# Fitting a minibinder to a MoaD/ThiS family protein

The target is a MoaD/ThiS family protein from Candidatus Poseidoniales: MRTAECVDKLPLQSINMNDGEPHSIIVLTFGPLAEKLGWKRKEHLIRQNTSISDVVESIGLTLNQQKGLLFAVNGSQCKSDVKLQPGDELALLPPVSGG

The starting binder has 93 residues: SNYLARLFMKKAKLLVKIIKRLKSKLSAKLPEDSAEVVTVPVVVDGKNYSLDFAFRRRNGKISATKIFILDLKTGDAGFLTAKQINAMRKKYQ

The binder's strands face a hydrophobic patch made of the target's I26, L28, F30, P32 and L93. Charged K40, R41 and E89 border it, and the target's tail runs past through V96 and S97. All structures and outcomes here are computed rather than measured, so read every binding effect as a prediction. Each trial edits the parent sequence, meaning the best design so far, and is compared with it.

## The hydrophobic patch and the tail

What happens when the binder takes V37I and F68L together? V37, in its first strand, packs against the target's L28, F30 and K40, while F68, in its third, covers F30, G31, P32, L93 and P94. Predicted binding is far weaker, and no reliable pose emerges. Leucine may cover less surface than the ring, and isoleucine may crowd its neighbors, but this trial cannot separate the two.

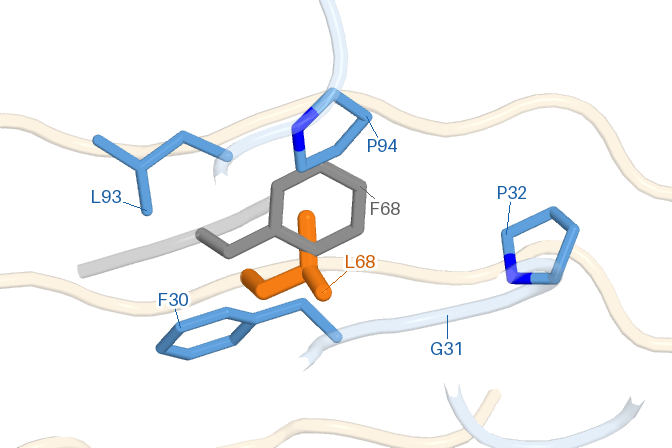
F68L beside the target's F30, G31, P32, L93 and P94, with the old side chain gray, the new one orange and target residues blue. Here and below, any dashes link polar atoms that lie close in one sampled model; the text goes by what most predictions agree on, which may be fewer bonds.

How does the binder fare with A54V and D76P? A54, in its second strand, rests on the target's F30, and D76, in its fourth, touches and hydrogen-bonds to S97. The pair ranks much lower, with no dependable placement on the target. Valine adds bulk, while proline removes a polar group and can distort a strand, so either could be responsible.

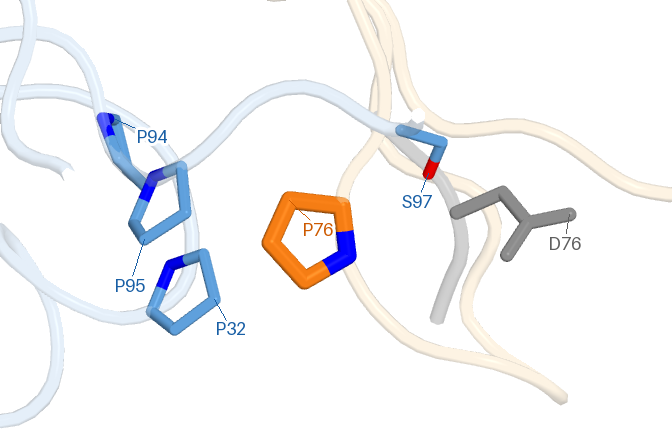
D76P, laid onto the parent's pose, near the target's P32, P94, P95 and S97.

What follows from T39S with F55Y? The binder's T39 hydrogen-bonds to the target's K40, and its F55 only grazes E89. This variant is predicted to bind more weakly. Serine keeps the bond to K40, tyrosine makes no lasting contact, and the binder's N2 loses its hydrogen bond to the target's S97 backbone. Both edits may subtly disturb the strands, though the contacts give no firm explanation.

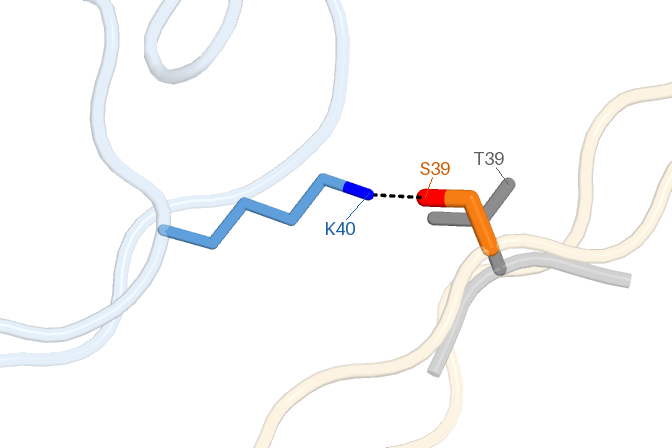
T39S next to the target's K40.

What if F68L is paired with D76G? The binder's F68 spans the target from F30 to P94, and its D76 bonds to S97. The calculation strongly disfavors the combination and finds no convincing pose. Both variants carrying F68L have now fared poorly, which suggests the ring matters, although glycine could also loosen the fourth strand.

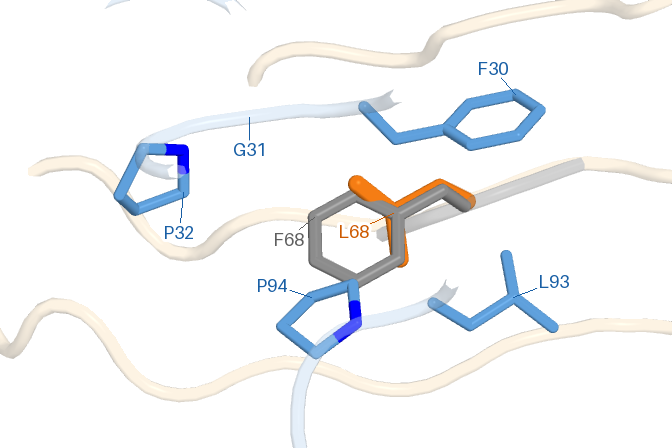
F68L among the target's F30, G31, P32, L93 and P94.

## The border at R41 and E89

What does A35T do by itself? The binder's A35 nestles against the target's I26 and L28, and its backbone hydrogen-bonds to R41. Predicted binding becomes much weaker, and the model cannot place the binder reliably. The likely reason is that a spot suited to a methyl group cannot accommodate a larger, branched and partly polar side chain.

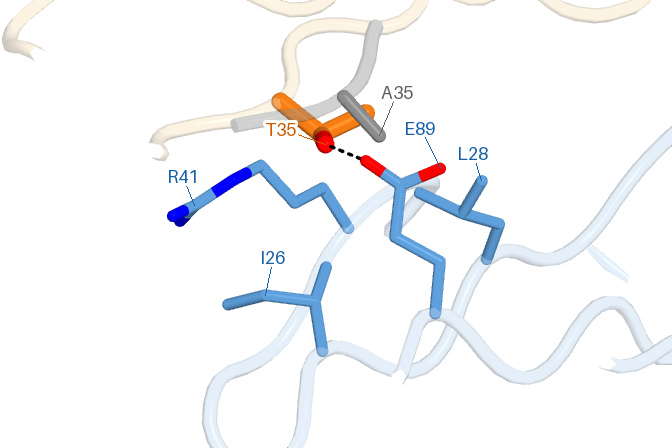
A35T with the target's I26, L28, R41 and E89.

One position earlier, what is the effect of S34D? The binder's S34 only brushes the target's I26 and R41. The variant is predicted to bind much more tightly and becomes the parent sequence. D34 forms a salt bridge with R41, while the backbone bond from the binder's A35 to that arginine disappears. Pairing opposite charges beside the hydrophobic patch appears to more than repay that loss.

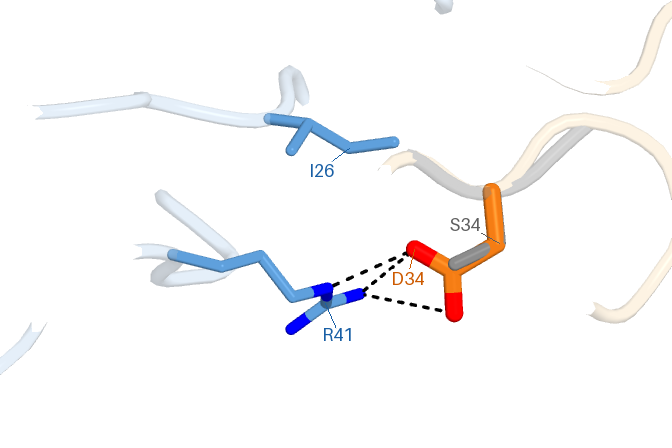
S34D beside the target's I26 and R41.

How does Y3F compare? Y3, in the binder's first helix, has no persistent contact with the target. Predicted binding is essentially unchanged, so the parent sequence stays. Phenylalanine makes no steady contact either, which probably explains why the hydroxyl is dispensable. The bond between the binder's N2 and the target's S97 is lost again, here at no evident cost.

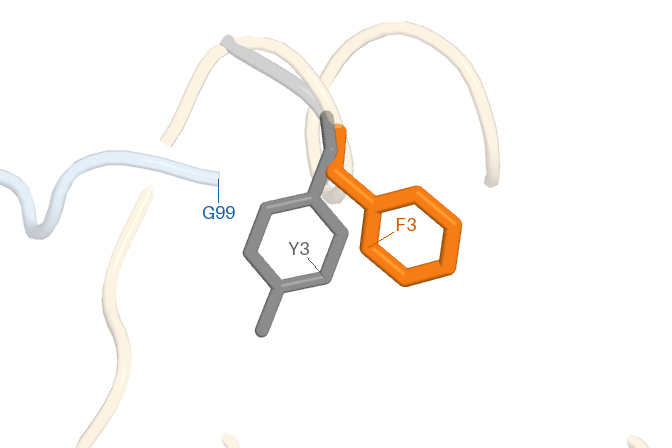
Y3F near the target's G99.

What comes of combining D34I and R56T? The binder's D34 pairs with the target's R41, while its R56 hydrogen-bonds to the G87 backbone and lies against E89. The design ranks far lower and lacks a trustworthy pose. Isoleucine cannot form a salt bridge, and threonine is probably too short to replace arginine, so two polar anchors may be lost together.

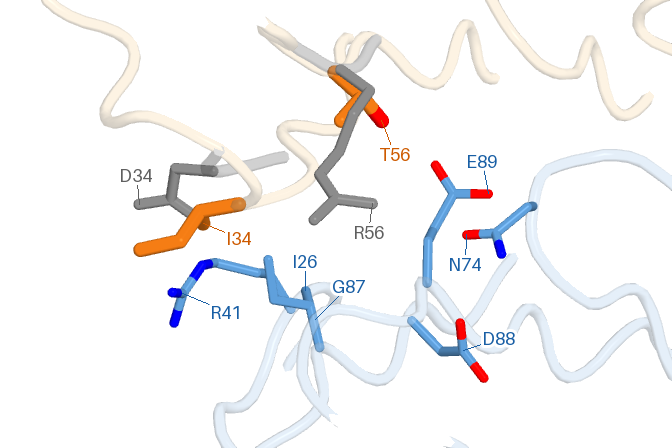
R56T and D34I, laid onto the parent's pose, with the target's I26, R41, G87 and E89.

What happens with T65K? In the current parent sequence, the binder's T65 makes only glancing contact with the target's E89. The variant ranks about level and is not carried forward. Lysine also just skims E89, although the binder's R56 gains a salt bridge to it. A positive charge near an acid apparently offers little when the side chain does not engage it.

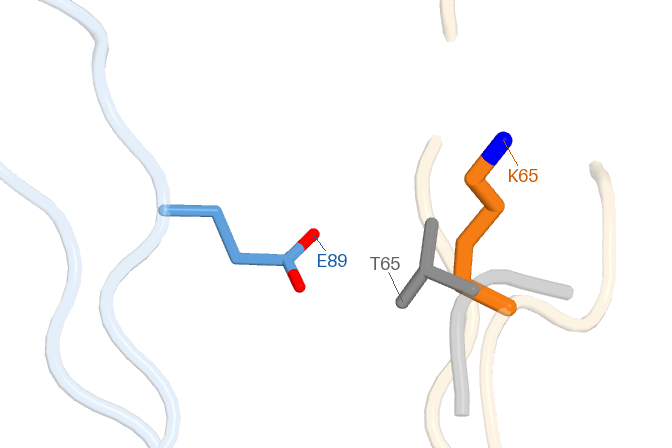
T65K next to the target's E89.

## Around F30 and along the tail

What does V37I do without a second edit? The binder's V37 sits against the target's L28, F30 and K40. Predicted binding is weaker. Isoleucine touches the same residues, and new contacts appear from the binder's K66 to the target's F30 and from its A82 to G75. The extra carbon may shift a snug fit, so more contacts need not mean a better design. The milder loss than with V37I plus F68L hints that F68L contributed there, though the parent differs.

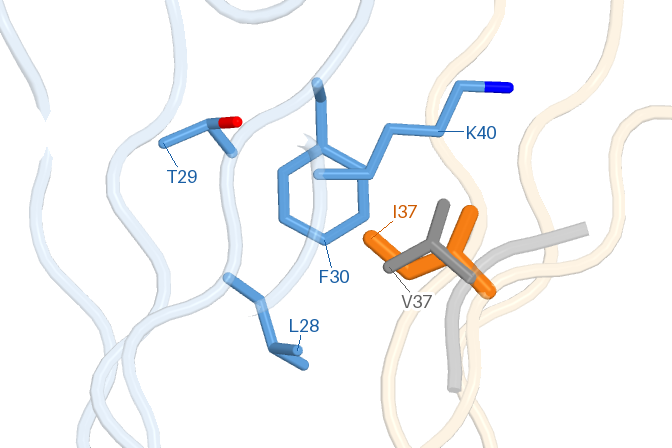
V37I against the target's L28, T29, F30 and K40.

How is A77T received? The binder's A77 uses its backbone to hydrogen-bond with the target's S97, including a backbone-to-backbone link. The calculation has no clear preference, and alanine is retained. T77 bonds to the target's P95 backbone instead, and the binder's N2 lets go of S97. The tail seems able to trade one hydrogen-bond arrangement for another.

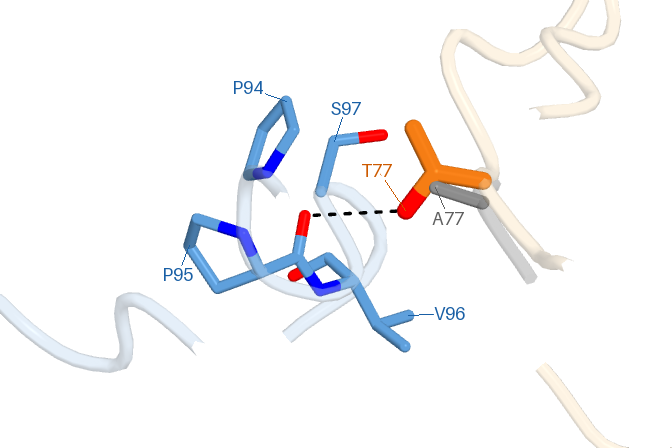
A77T alongside the target's P94, P95, V96 and S97.

What results from D34E with F68E? The binder's D34 holds the salt bridge to the target's R41, and its F68 lies over F30, G31, P32 and P94. The variant is predicted to bind far more weakly, with no credible pose. Placing a charge on a nonpolar surface is a plausible cause, but the longer acid at position 34 may contribute.

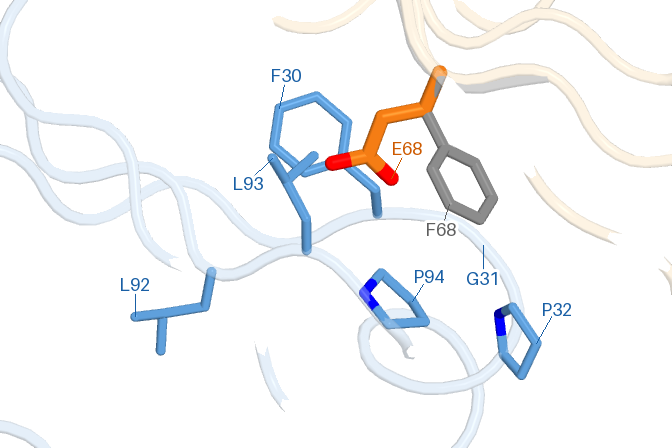
F68E, laid onto the parent's pose, facing the target's F30, G31, P32, L93 and P94.

And if D34E accompanies V37T? The binder's D34 meets the target's R41, while its V37 contacts L28, F30 and K40. This pair is heavily disfavored by the calculation, and its placement is uncertain. Threonine resembles valine in shape but brings a hydroxyl into hydrophobic surroundings. Since D34E appears in both this trial and the previous one, a poor fit for glutamate is also possible.

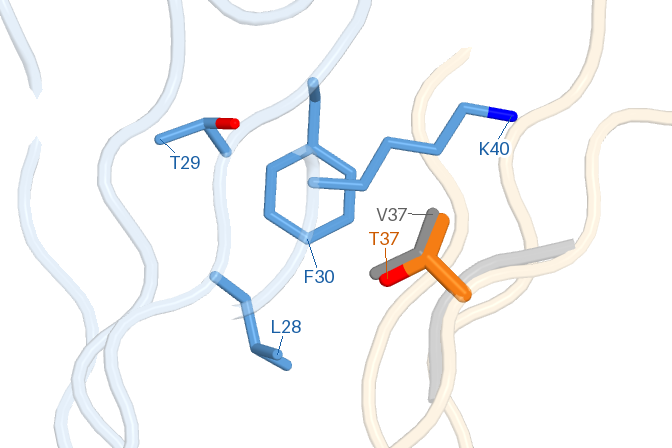
V37T, laid onto the parent's pose, with the target's L28, T29, F30 and K40.

What do V37F and A54M do together? The binder's V37 and A54 both touch the target's F30 from neighboring strands, with V37 also reaching L28 and K40. Predicted binding is much weaker, and no settled pose is found. Both replacements are hydrophobic but considerably larger, so crowding is a reasonable inference, in line with the result for V37I alone.

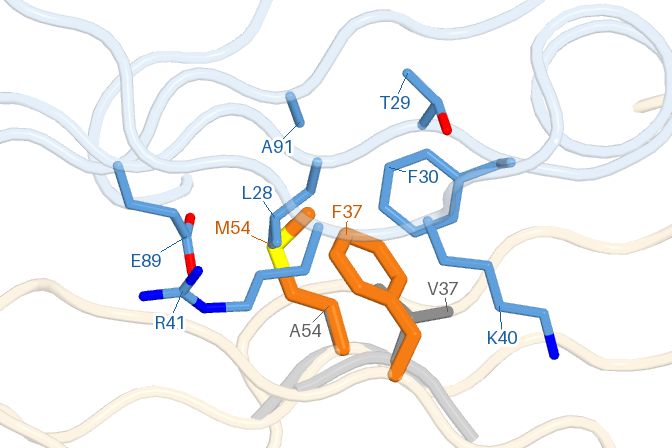
V37F and A54M, laid onto the parent's pose, around the target's L28, F30 and K40.

How does the design respond to D52A and L70A? The binder's D52 rests on the target's F30 and hydrogen-bonds to the G31 backbone, while the binder's L70 leans on P32. It ranks much lower, without a reliable model of the complex. Alanine can neither supply that side-chain bond nor match leucine's reach, so the target's F30 to P32 stretch probably loses support, though each edit's share is unknown.

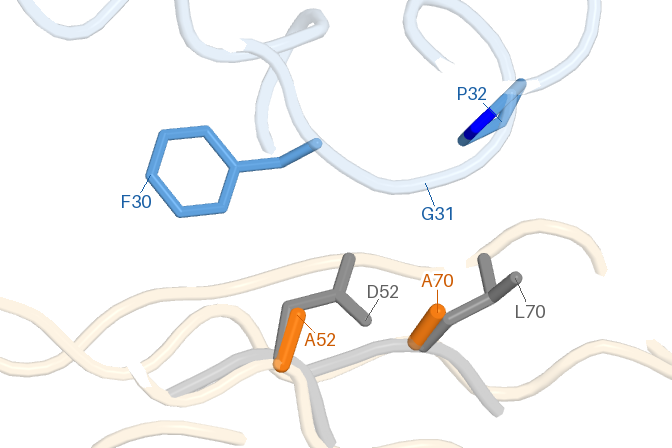
D52A and L70A, laid onto the parent's pose, by the target's F30, G31 and P32.

## The L93 side and the periphery

What is the effect of L7K with K66M? L7, in the binder's first helix, has no steady target contact, and K66, in its third strand, packs against the target's L93. Predicted binding is far stronger, and both edits enter the parent sequence. K7 makes no steady contact, whereas M66 touches the target's A72, G75 and L93. The binder's F79 also reaches the target's Q77, and its A82 packs on G75 and forms a backbone-to-backbone hydrogen bond with it. Uncharged, flexible methionine plausibly suits this nonpolar surface better than lysine, but neither edit is tested alone.

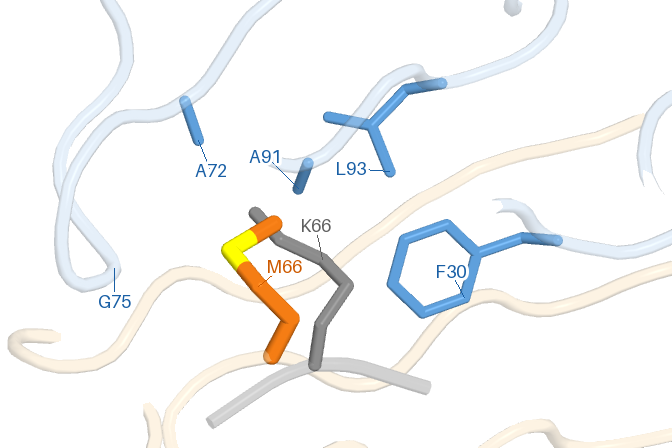
K66M among the target's F30, A72, G75, A91 and L93.

What does R58S change? R58, in the binder's second strand, makes only faint contact with the target's N74. Predicted binding stays about the same, and the edit is not kept. Serine has no lasting target contact, suggesting that the arginine's light touch contributes little.

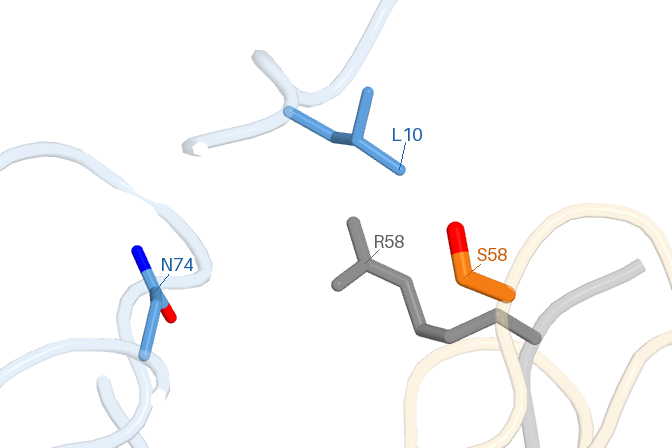
R58S near the target's L10 and N74.

How does S27V fare? S27 lies in the binder's first helix and has no regular contact with the target. The variant ranks alongside the parent sequence, which is retained. Valine also stays clear of the target, so its added hydrophobicity presumably has nothing there to act on.

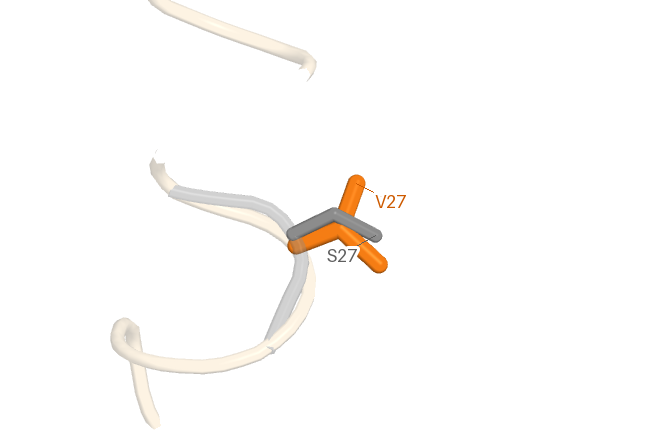
S27V, with no target residue close enough to be drawn.

## What the target wants

The best design overall carries L7K, S34D and K66M: SNYLARKFMKKAKLLVKIIKRLKSKLSAKLPEDDAEVVTVPVVVDGKNYSLDFAFRRRNGKISATMIFILDLKTGDAGFLTAKQINAMRKKYQ

It is predicted to bind much more tightly than the starting binder, and its modeled interface is confident.

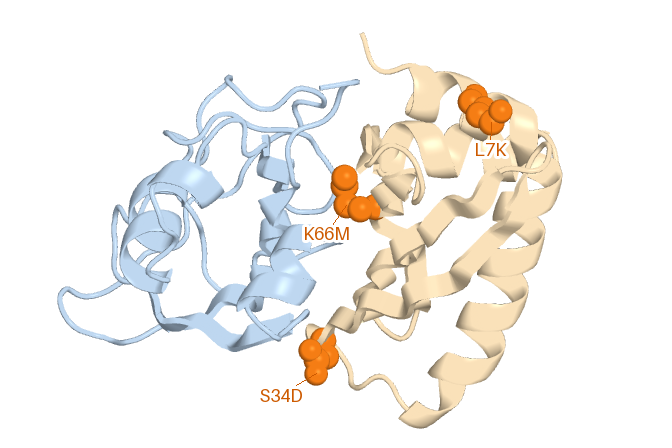
The final complex, with the target pale blue, the binder pale orange and side chains that differ from the start shown as orange spheres.

The predictions favor a closely fitted hydrophobic center. On the binder, that means alanine at 35 against the target's I26 and L28, then valine at 37 and alanine at 54 against F30. Aromatic F68 and the binder's L70 cover the region around the target's P32, while methionine at 66 and F79 extend the packing across L93. The evidence for size limits is clearest at 35 and 37, while the preferences at 54, 66, 68 and 70 rest on paired edits.

Around that center, the calculation favors polar groups that reach a partner, most clearly aspartate at binder position 34 opposite the target's R41. The final model also links the binder's T39 to the target's K40, D52 to G31, R56 to G87, T65 to E89 and K83 to D8. Backbone hydrogen bonds join the binder's A77 and A82 to the target's S97 and G75, respectively.

The predictions argue against enlarging binder positions 35 and 37 and, less conclusively, against adding bulk at 54, replacing the ring at 68 or stripping away polar anchors. The edits tried at 3, 27, 58, 65 and 77 make little predicted difference.